A small helical protein that binds a surface of strand edges and loops must solve two chemical problems at once: it has to cover nonpolar side chains, and it has to replace the water around any polar groups it buries. The target here is the Rho GDP dissociation inhibitor of a yeast in the Candida/Lodderomyces clade, and the binder is a miniprotein of 86 residues. All structures and binding effects described here are inferred by computation, not observed in experiment.

Target sequence: MTSPHPDFIPYQNVLKVKGKEPVVFELEGRTEGVEVKIPGGAKYHTTLKFKVKNRKLENLRYKQVVKKGGVPIKTKEVDLGTREPSETEIYEADSPEDETPSGWLTRGTYYATTTYYEGDNELFSTQWTLEITK

Starting binder: SLARRRLLRRRMRIVLALFAIVRKKMRRKRRAQKVLEATGSKEAAREADGNEEDADETVEDAKSEYRLVESAYENVMQMMREEAAQ

In the starting model, the binder's third helix lies across two parts of the target: a loop and strand running from Gly69 to Ile73, and a loop and short helix from Ser102 to Thr106. The binder's first helix contributes Arg11 and Leu18. Each mutant is made from, and compared with, the best design so far, called the reference.

## Mutant 1: Ala72 to Leu

Carrying Ala72 to Leu, the binder is predicted to interact with the target more strongly than the starting design does. In the third helix, alanine only grazes the target's Val71, Pro72 and Ile73, whereas leucine rests against Val71 and Ile73. A larger nonpolar side chain probably shields this hydrophobic strand better, even though the binder's Met79 loses contact with the target's Pro72. This mutant becomes the reference.

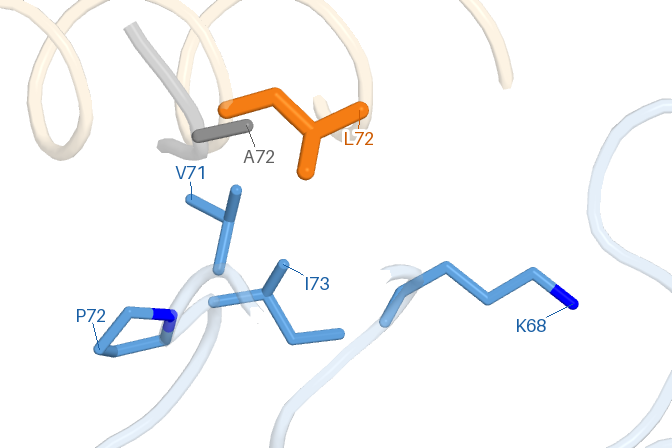
Ala72 to Leu beside the target's Val71, Pro72 and Ile73, with the old side chain gray, the new one orange and target residues blue. Each close-up shows one of several predicted models, with close polar atoms joined by dashes; only those that persist from model to model count as bonds in the text.

## Mutant 2: Leu68 to Phe and Asn75 to Ser

Together, Leu68 to Phe and Asn75 to Ser help predicted binding. Both lie in the third helix. Leu68 touches the target's Ile73 and Thr106; phenylalanine keeps these contacts and extends to Lys68 and Tyr110, plausibly because a broad ring spans more of this surface. Ser75 preserves the asparagine's hydrogen bond to the backbone of the target's Pro72, with less packing. Elsewhere, the binder's Asp56 gains a salt bridge to the target's Lys134, and its Ser71 loses a hydrogen bond to the backbone of the target's Ile73. The two changes cannot be credited separately, and both are carried forward.

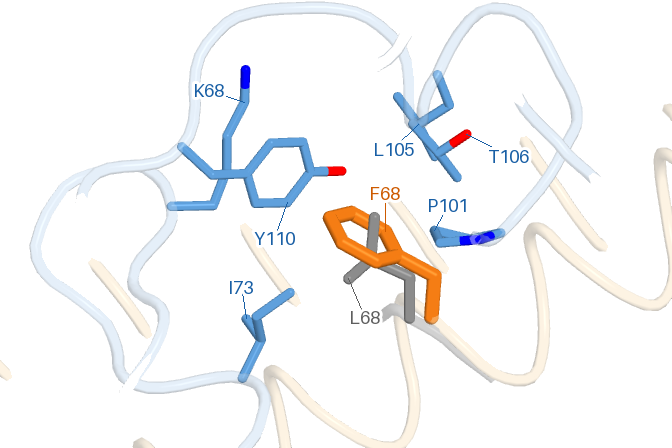
Leu68 to Phe among the target's Lys68, Ile73, Pro101, Thr106 and Tyr110.

## Mutant 3: Ser71 to Thr

Computed affinity after Ser71 to Thr stands above that of the reference. This third-helix serine now makes only marginal contact with the target's Pro72 and Ile73. Threonine, with its extra methyl group, settles against Ile73, and the binder's Phe68 also reaches the target's Pro101. Closer nonpolar packing is the likely benefit, and Thr71 joins the reference.

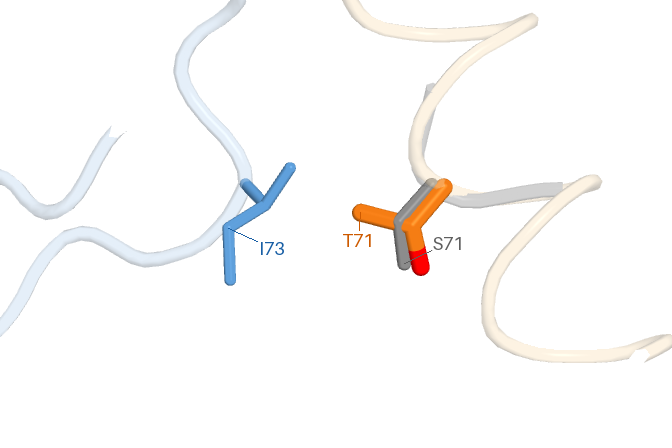
Ser71 to Thr next to the target's Ile73.

## Mutant 4: Leu72 to Glu

With Leu72 to Glu, the binder's modelled hold on the target loosens sharply. Leucine covers the target's Val71 and Ile73, while the glutamate mutant yields no reliable bound structure. A carboxylate here would presumably shed water with no polar partner to compensate. Leu72 stays.

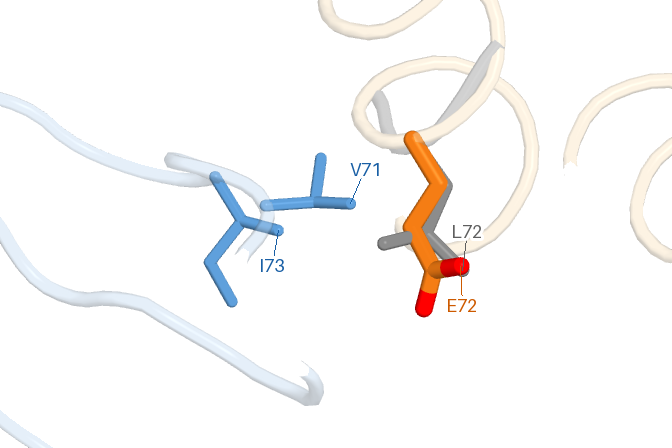
Leu72 to Glu beside the target's Val71 and Ile73.

## Mutant 5: Asp61 to Tyr

For the Asp61 to Tyr mutant, predicted binding deteriorates greatly. Aspartate, early in the third helix, hydrogen bonds to the target's Ser102. Tyrosine gives up that bond and lies against the target's Gly103, which the binder's Glu57 no longer touches. A short polar group seems to suit this loop much better than a bulky ring, and Asp61 is kept.

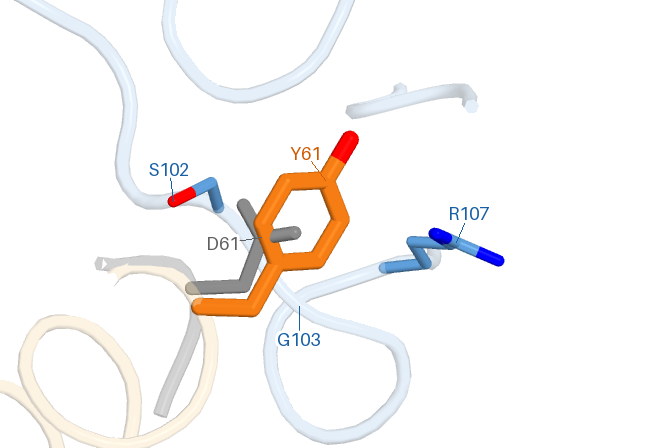
Asp61 to Tyr near the target's Ser102, Gly103 and Arg107.

## Mutant 6: Lys25 to Phe and Leu72 to Val

Carrying Lys25 to Phe and Leu72 to Val, the binder forms a weaker predicted interaction than the reference. In the first helix, Phe25 leans on the target's Trp104, which lysine hardly reaches, and the binder's Glu65 gains packing and a hydrogen bond with the same tryptophan. However, Val72 largely withdraws from the target's Val71 and Ile73, while the binder's Leu18 and Phe68 lose the target's Leu105 and Pro101, respectively. The losses apparently outweigh the gains, though this pair alone cannot show which change is responsible. Neither is retained.

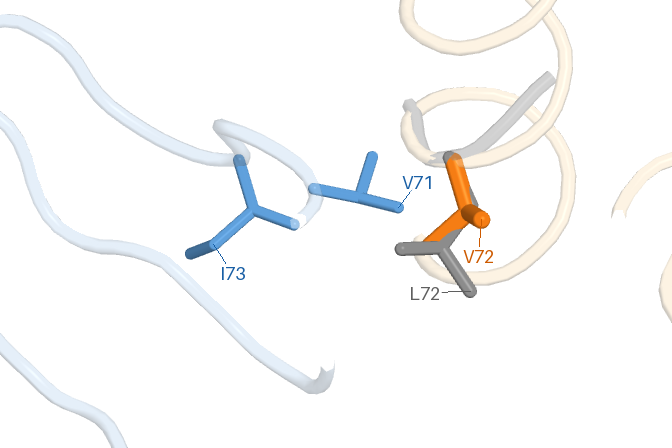
Leu72 to Val, one of the paired changes, beside the target's Val71 and Ile73.

## Mutant 7: Phe68 to Arg

The Phe68 to Arg change severely hurts predicted binding. In the reference, the ring sits among the target's Lys68, Pro101, Thr106 and Tyr110; with arginine, the binder cannot be placed with confidence. A positive charge is probably costly on this largely nonpolar patch, especially beside a lysine. Phe68 remains.

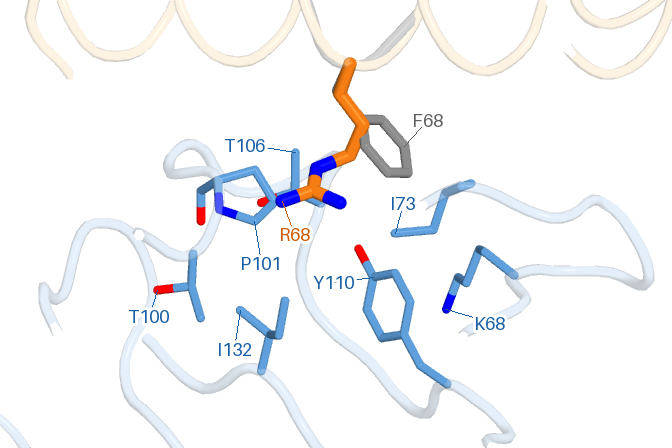
Phe68 to Arg, laid onto the reference pose, with the target's Lys68, Pro101, Thr106 and Tyr110.

## Mutant 8: Leu72 to Val

Computed affinity after Leu72 to Val alone stands about level with that of the reference. The shorter valine only brushes the target's Val71 and Ile73, and the binder's Phe68 loses the target's Lys68, so the contacts do not explain the tolerance. Nonpolar character may matter more here than leucine's full reach. The decline in mutant 6 therefore points to Phe25, alone or in combination with valine. The reference keeps leucine.

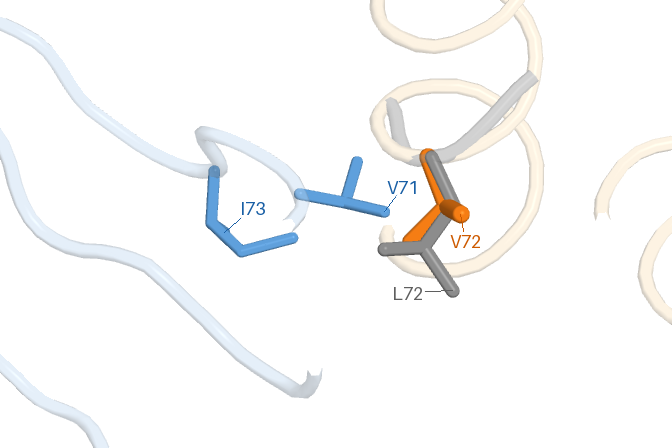
Leu72 to Val against the target's Val71 and Ile73.

## Mutant 9: Ser75 to Pro

With Ser75 to Pro, the modelled hold on the target loosens. Proline touches the target's Val71 and Pro72 but forfeits serine's hydrogen bond to the Pro72 backbone. The binder's Arg11 also loses its bond to the target's Gly69, and its Thr71 leaves the target's Ile73. Proline lacks an amide hydrogen and may distort the third helix, which would account for these wider losses. Ser75 is kept.

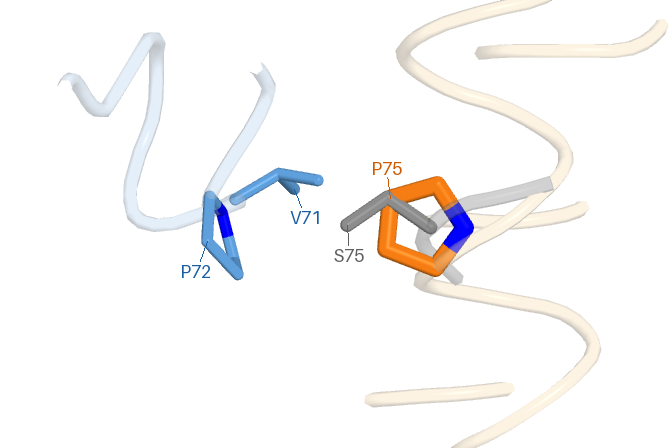
Ser75 to Pro beside the target's Val71 and Pro72.

## Mutant 10: Glu60 to Asp

For the Glu60 to Asp mutant, binding probably persists almost unchanged. Both acids, in the third helix, make only glancing contact with the target's Ser102, so shortening the side chain removes little. The change is not adopted.

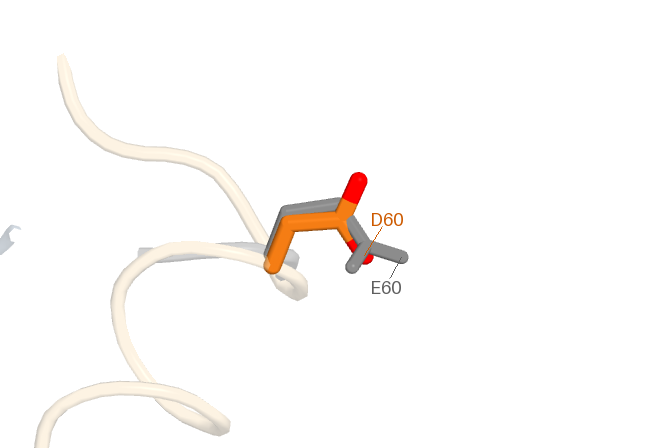
Glu60 to Asp, with no target residue close enough to be drawn.

## Mutant 11: Glu60 to Lys

Carrying Glu60 to Lys, the binder roughly matches the reference in predicted strength. Lysine skims the target's Ser102, as glutamate does, and approaches the target's Glu99 without forming a salt bridge. Tolerance of either charge suggests that this position remains mostly in water. The reference keeps Glu60.

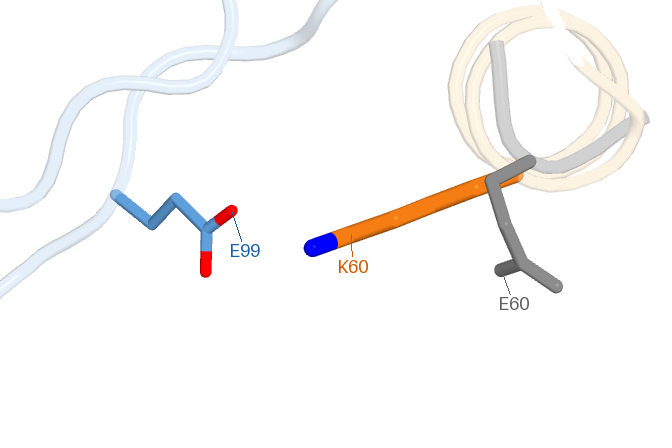
Glu60 to Lys near the target's Glu99.

## Mutant 12: Phe68 to Gln

The Phe68 to Gln change greatly hurts modelled binding. Glutamine still touches the target's Thr106 and forms a hydrogen bond to Tyr110, but it loses the ring's packing against Lys68, Pro101 and Tyr110. The polar bond appears a poor exchange for that nonpolar coverage, even without the charge of arginine. Phenylalanine is retained.

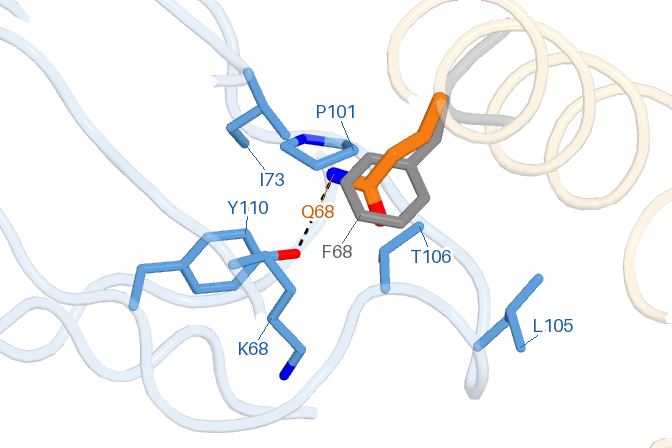
Phe68 to Gln among the target's Lys68, Pro101, Thr106 and Tyr110.

## Mutant 13: Glu60 to Gln and Glu65 to Arg

Predicted affinity after Glu60 to Gln and Glu65 to Arg falls far below that of the reference, and no dependable complex emerges. Glu60 is peripheral, but Glu65, also in the third helix, lies against the target's Gly103 and Leu105 and hydrogen bonds to the backbone of Trp104 and Leu105. A carboxylate suits the free amide hydrogens at the start of a helix, and arginine cannot accept their bonds. Since position 60 tolerates aspartate and lysine, Arg65 is the likelier cause, although it is not tested alone. Both changes are discarded.

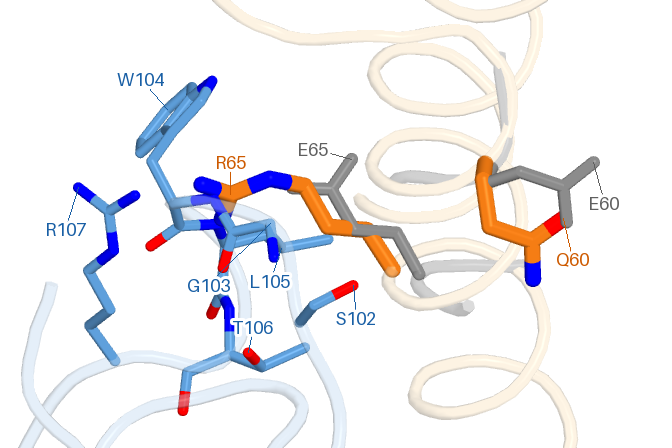
Glu65 to Arg and Glu60 to Gln, laid onto the reference pose, with the target's Ser102 to Arg107.

## Mutant 14: Arg11 to Tyr

With Arg11 to Tyr, the computed hold on the target is essentially unchanged. Like arginine, this first-helix tyrosine hydrogen bonds to the backbone of the target's Gly69 and touches Val71, although it loses Gly70. A long side chain able to donate a hydrogen bond seems sufficient, charged or not. Arg11 stays.

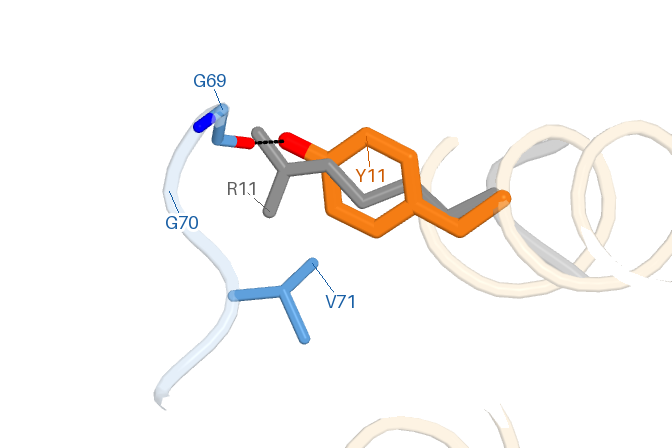
Arg11 to Tyr beside the target's Gly69, Gly70 and Val71.

## Mutant 15: Arg6 to Ala and Arg23 to Glu

For the mutant with Arg6 to Ala and Arg23 to Glu, predicted binding remains much the same. Neither first-helix position makes lasting contact with the target before or after, which probably explains why the drop in positive charge matters so little. Neither change is carried forward.

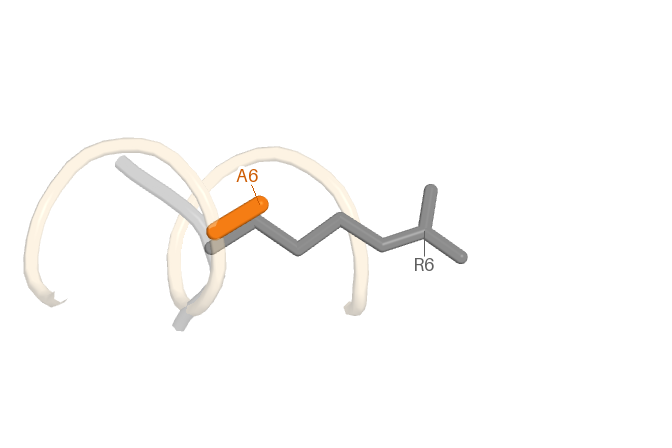
Arg6 to Ala, with no target residue near enough to be shown.

## Mutant 16: Ser64 to Ile and Phe68 to Leu

Carrying Ser64 to Ile and Phe68 to Leu, the binder is predicted to interact far more weakly, and its placement becomes uncertain. Ser64, in the third helix, touches the target's Ser102 and hydrogen bonds to its backbone, which an isoleucine side chain cannot do. Leucine replaces the ring that spans the target's Lys68, Pro101, Thr106 and Tyr110. Because earlier designs dock with Leu68, Ile64 may well contribute, but the effects are not separated. The reference stands.

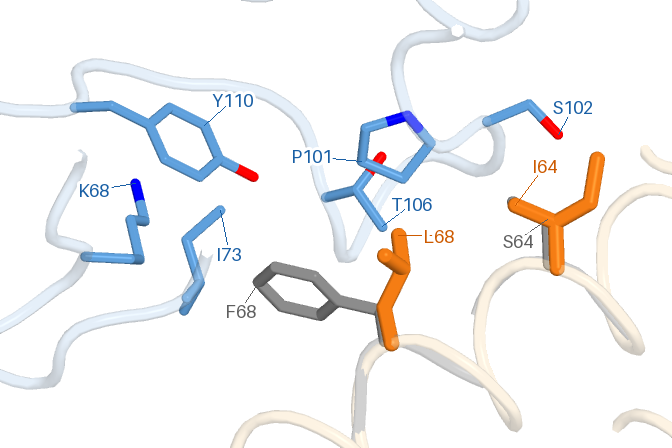
Phe68 to Leu and Ser64 to Ile, laid onto the reference pose, with the target's Ile73, Pro101, Ser102, Thr106 and Tyr110.

## The final design and its interface

The best design overall is mutant 3, which combines Leu68 to Phe, Ser71 to Thr, Ala72 to Leu and Asn75 to Ser. Its interface is modelled with confidence, and its predicted binding is far better than that of the starting design.

Final binder: SLARRRLLRRRMRIVLALFAIVRKKMRRKRRAQKVLEATGSKEAAREADGNEEDADETVEDAKSEYRFVETLYESVMQMMREEAAQ

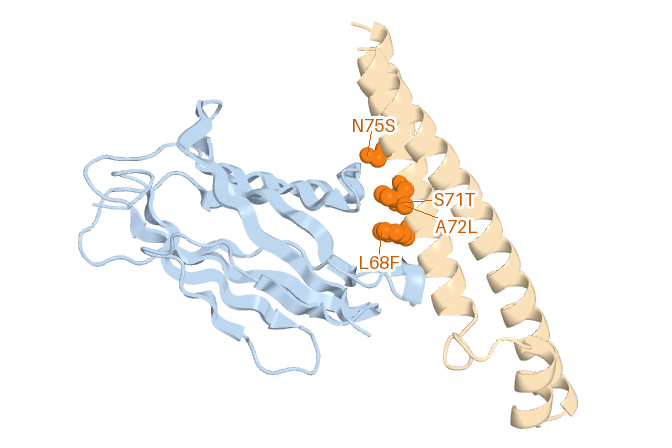
The final complex, with the target pale blue, the binder pale orange and side chains that differ from the start as orange spheres.

The predictions favor a third helix with a nonpolar centre and polar anchors on either side. In the centre, they favor phenylalanine at binder position 68, facing the target's Pro101, Thr106 and Tyr110, threonine at 71 against the target's Ile73, and leucine or valine at 72 over the target's Val71 and Ile73. On one side, the binder's Asp61, Ser64 and Glu65 hydrogen bond to the target's Ser102 to Leu105 segment, suggesting a need for small polar or acidic groups, though only position 61 is tested alone. On the other, the binder's Ser75 bonds to the backbone of the target's Pro72, and either arginine or tyrosine at 11 reaches the target's Gly69.

Binder positions 6, 23 and 60 appear permissive. The predictions argue against arginine or glutamine at 68, glutamate at 72, tyrosine at 61 and proline at 75 and, on the weaker evidence of paired changes, against phenylalanine at 25, isoleucine at 64 and arginine at 65.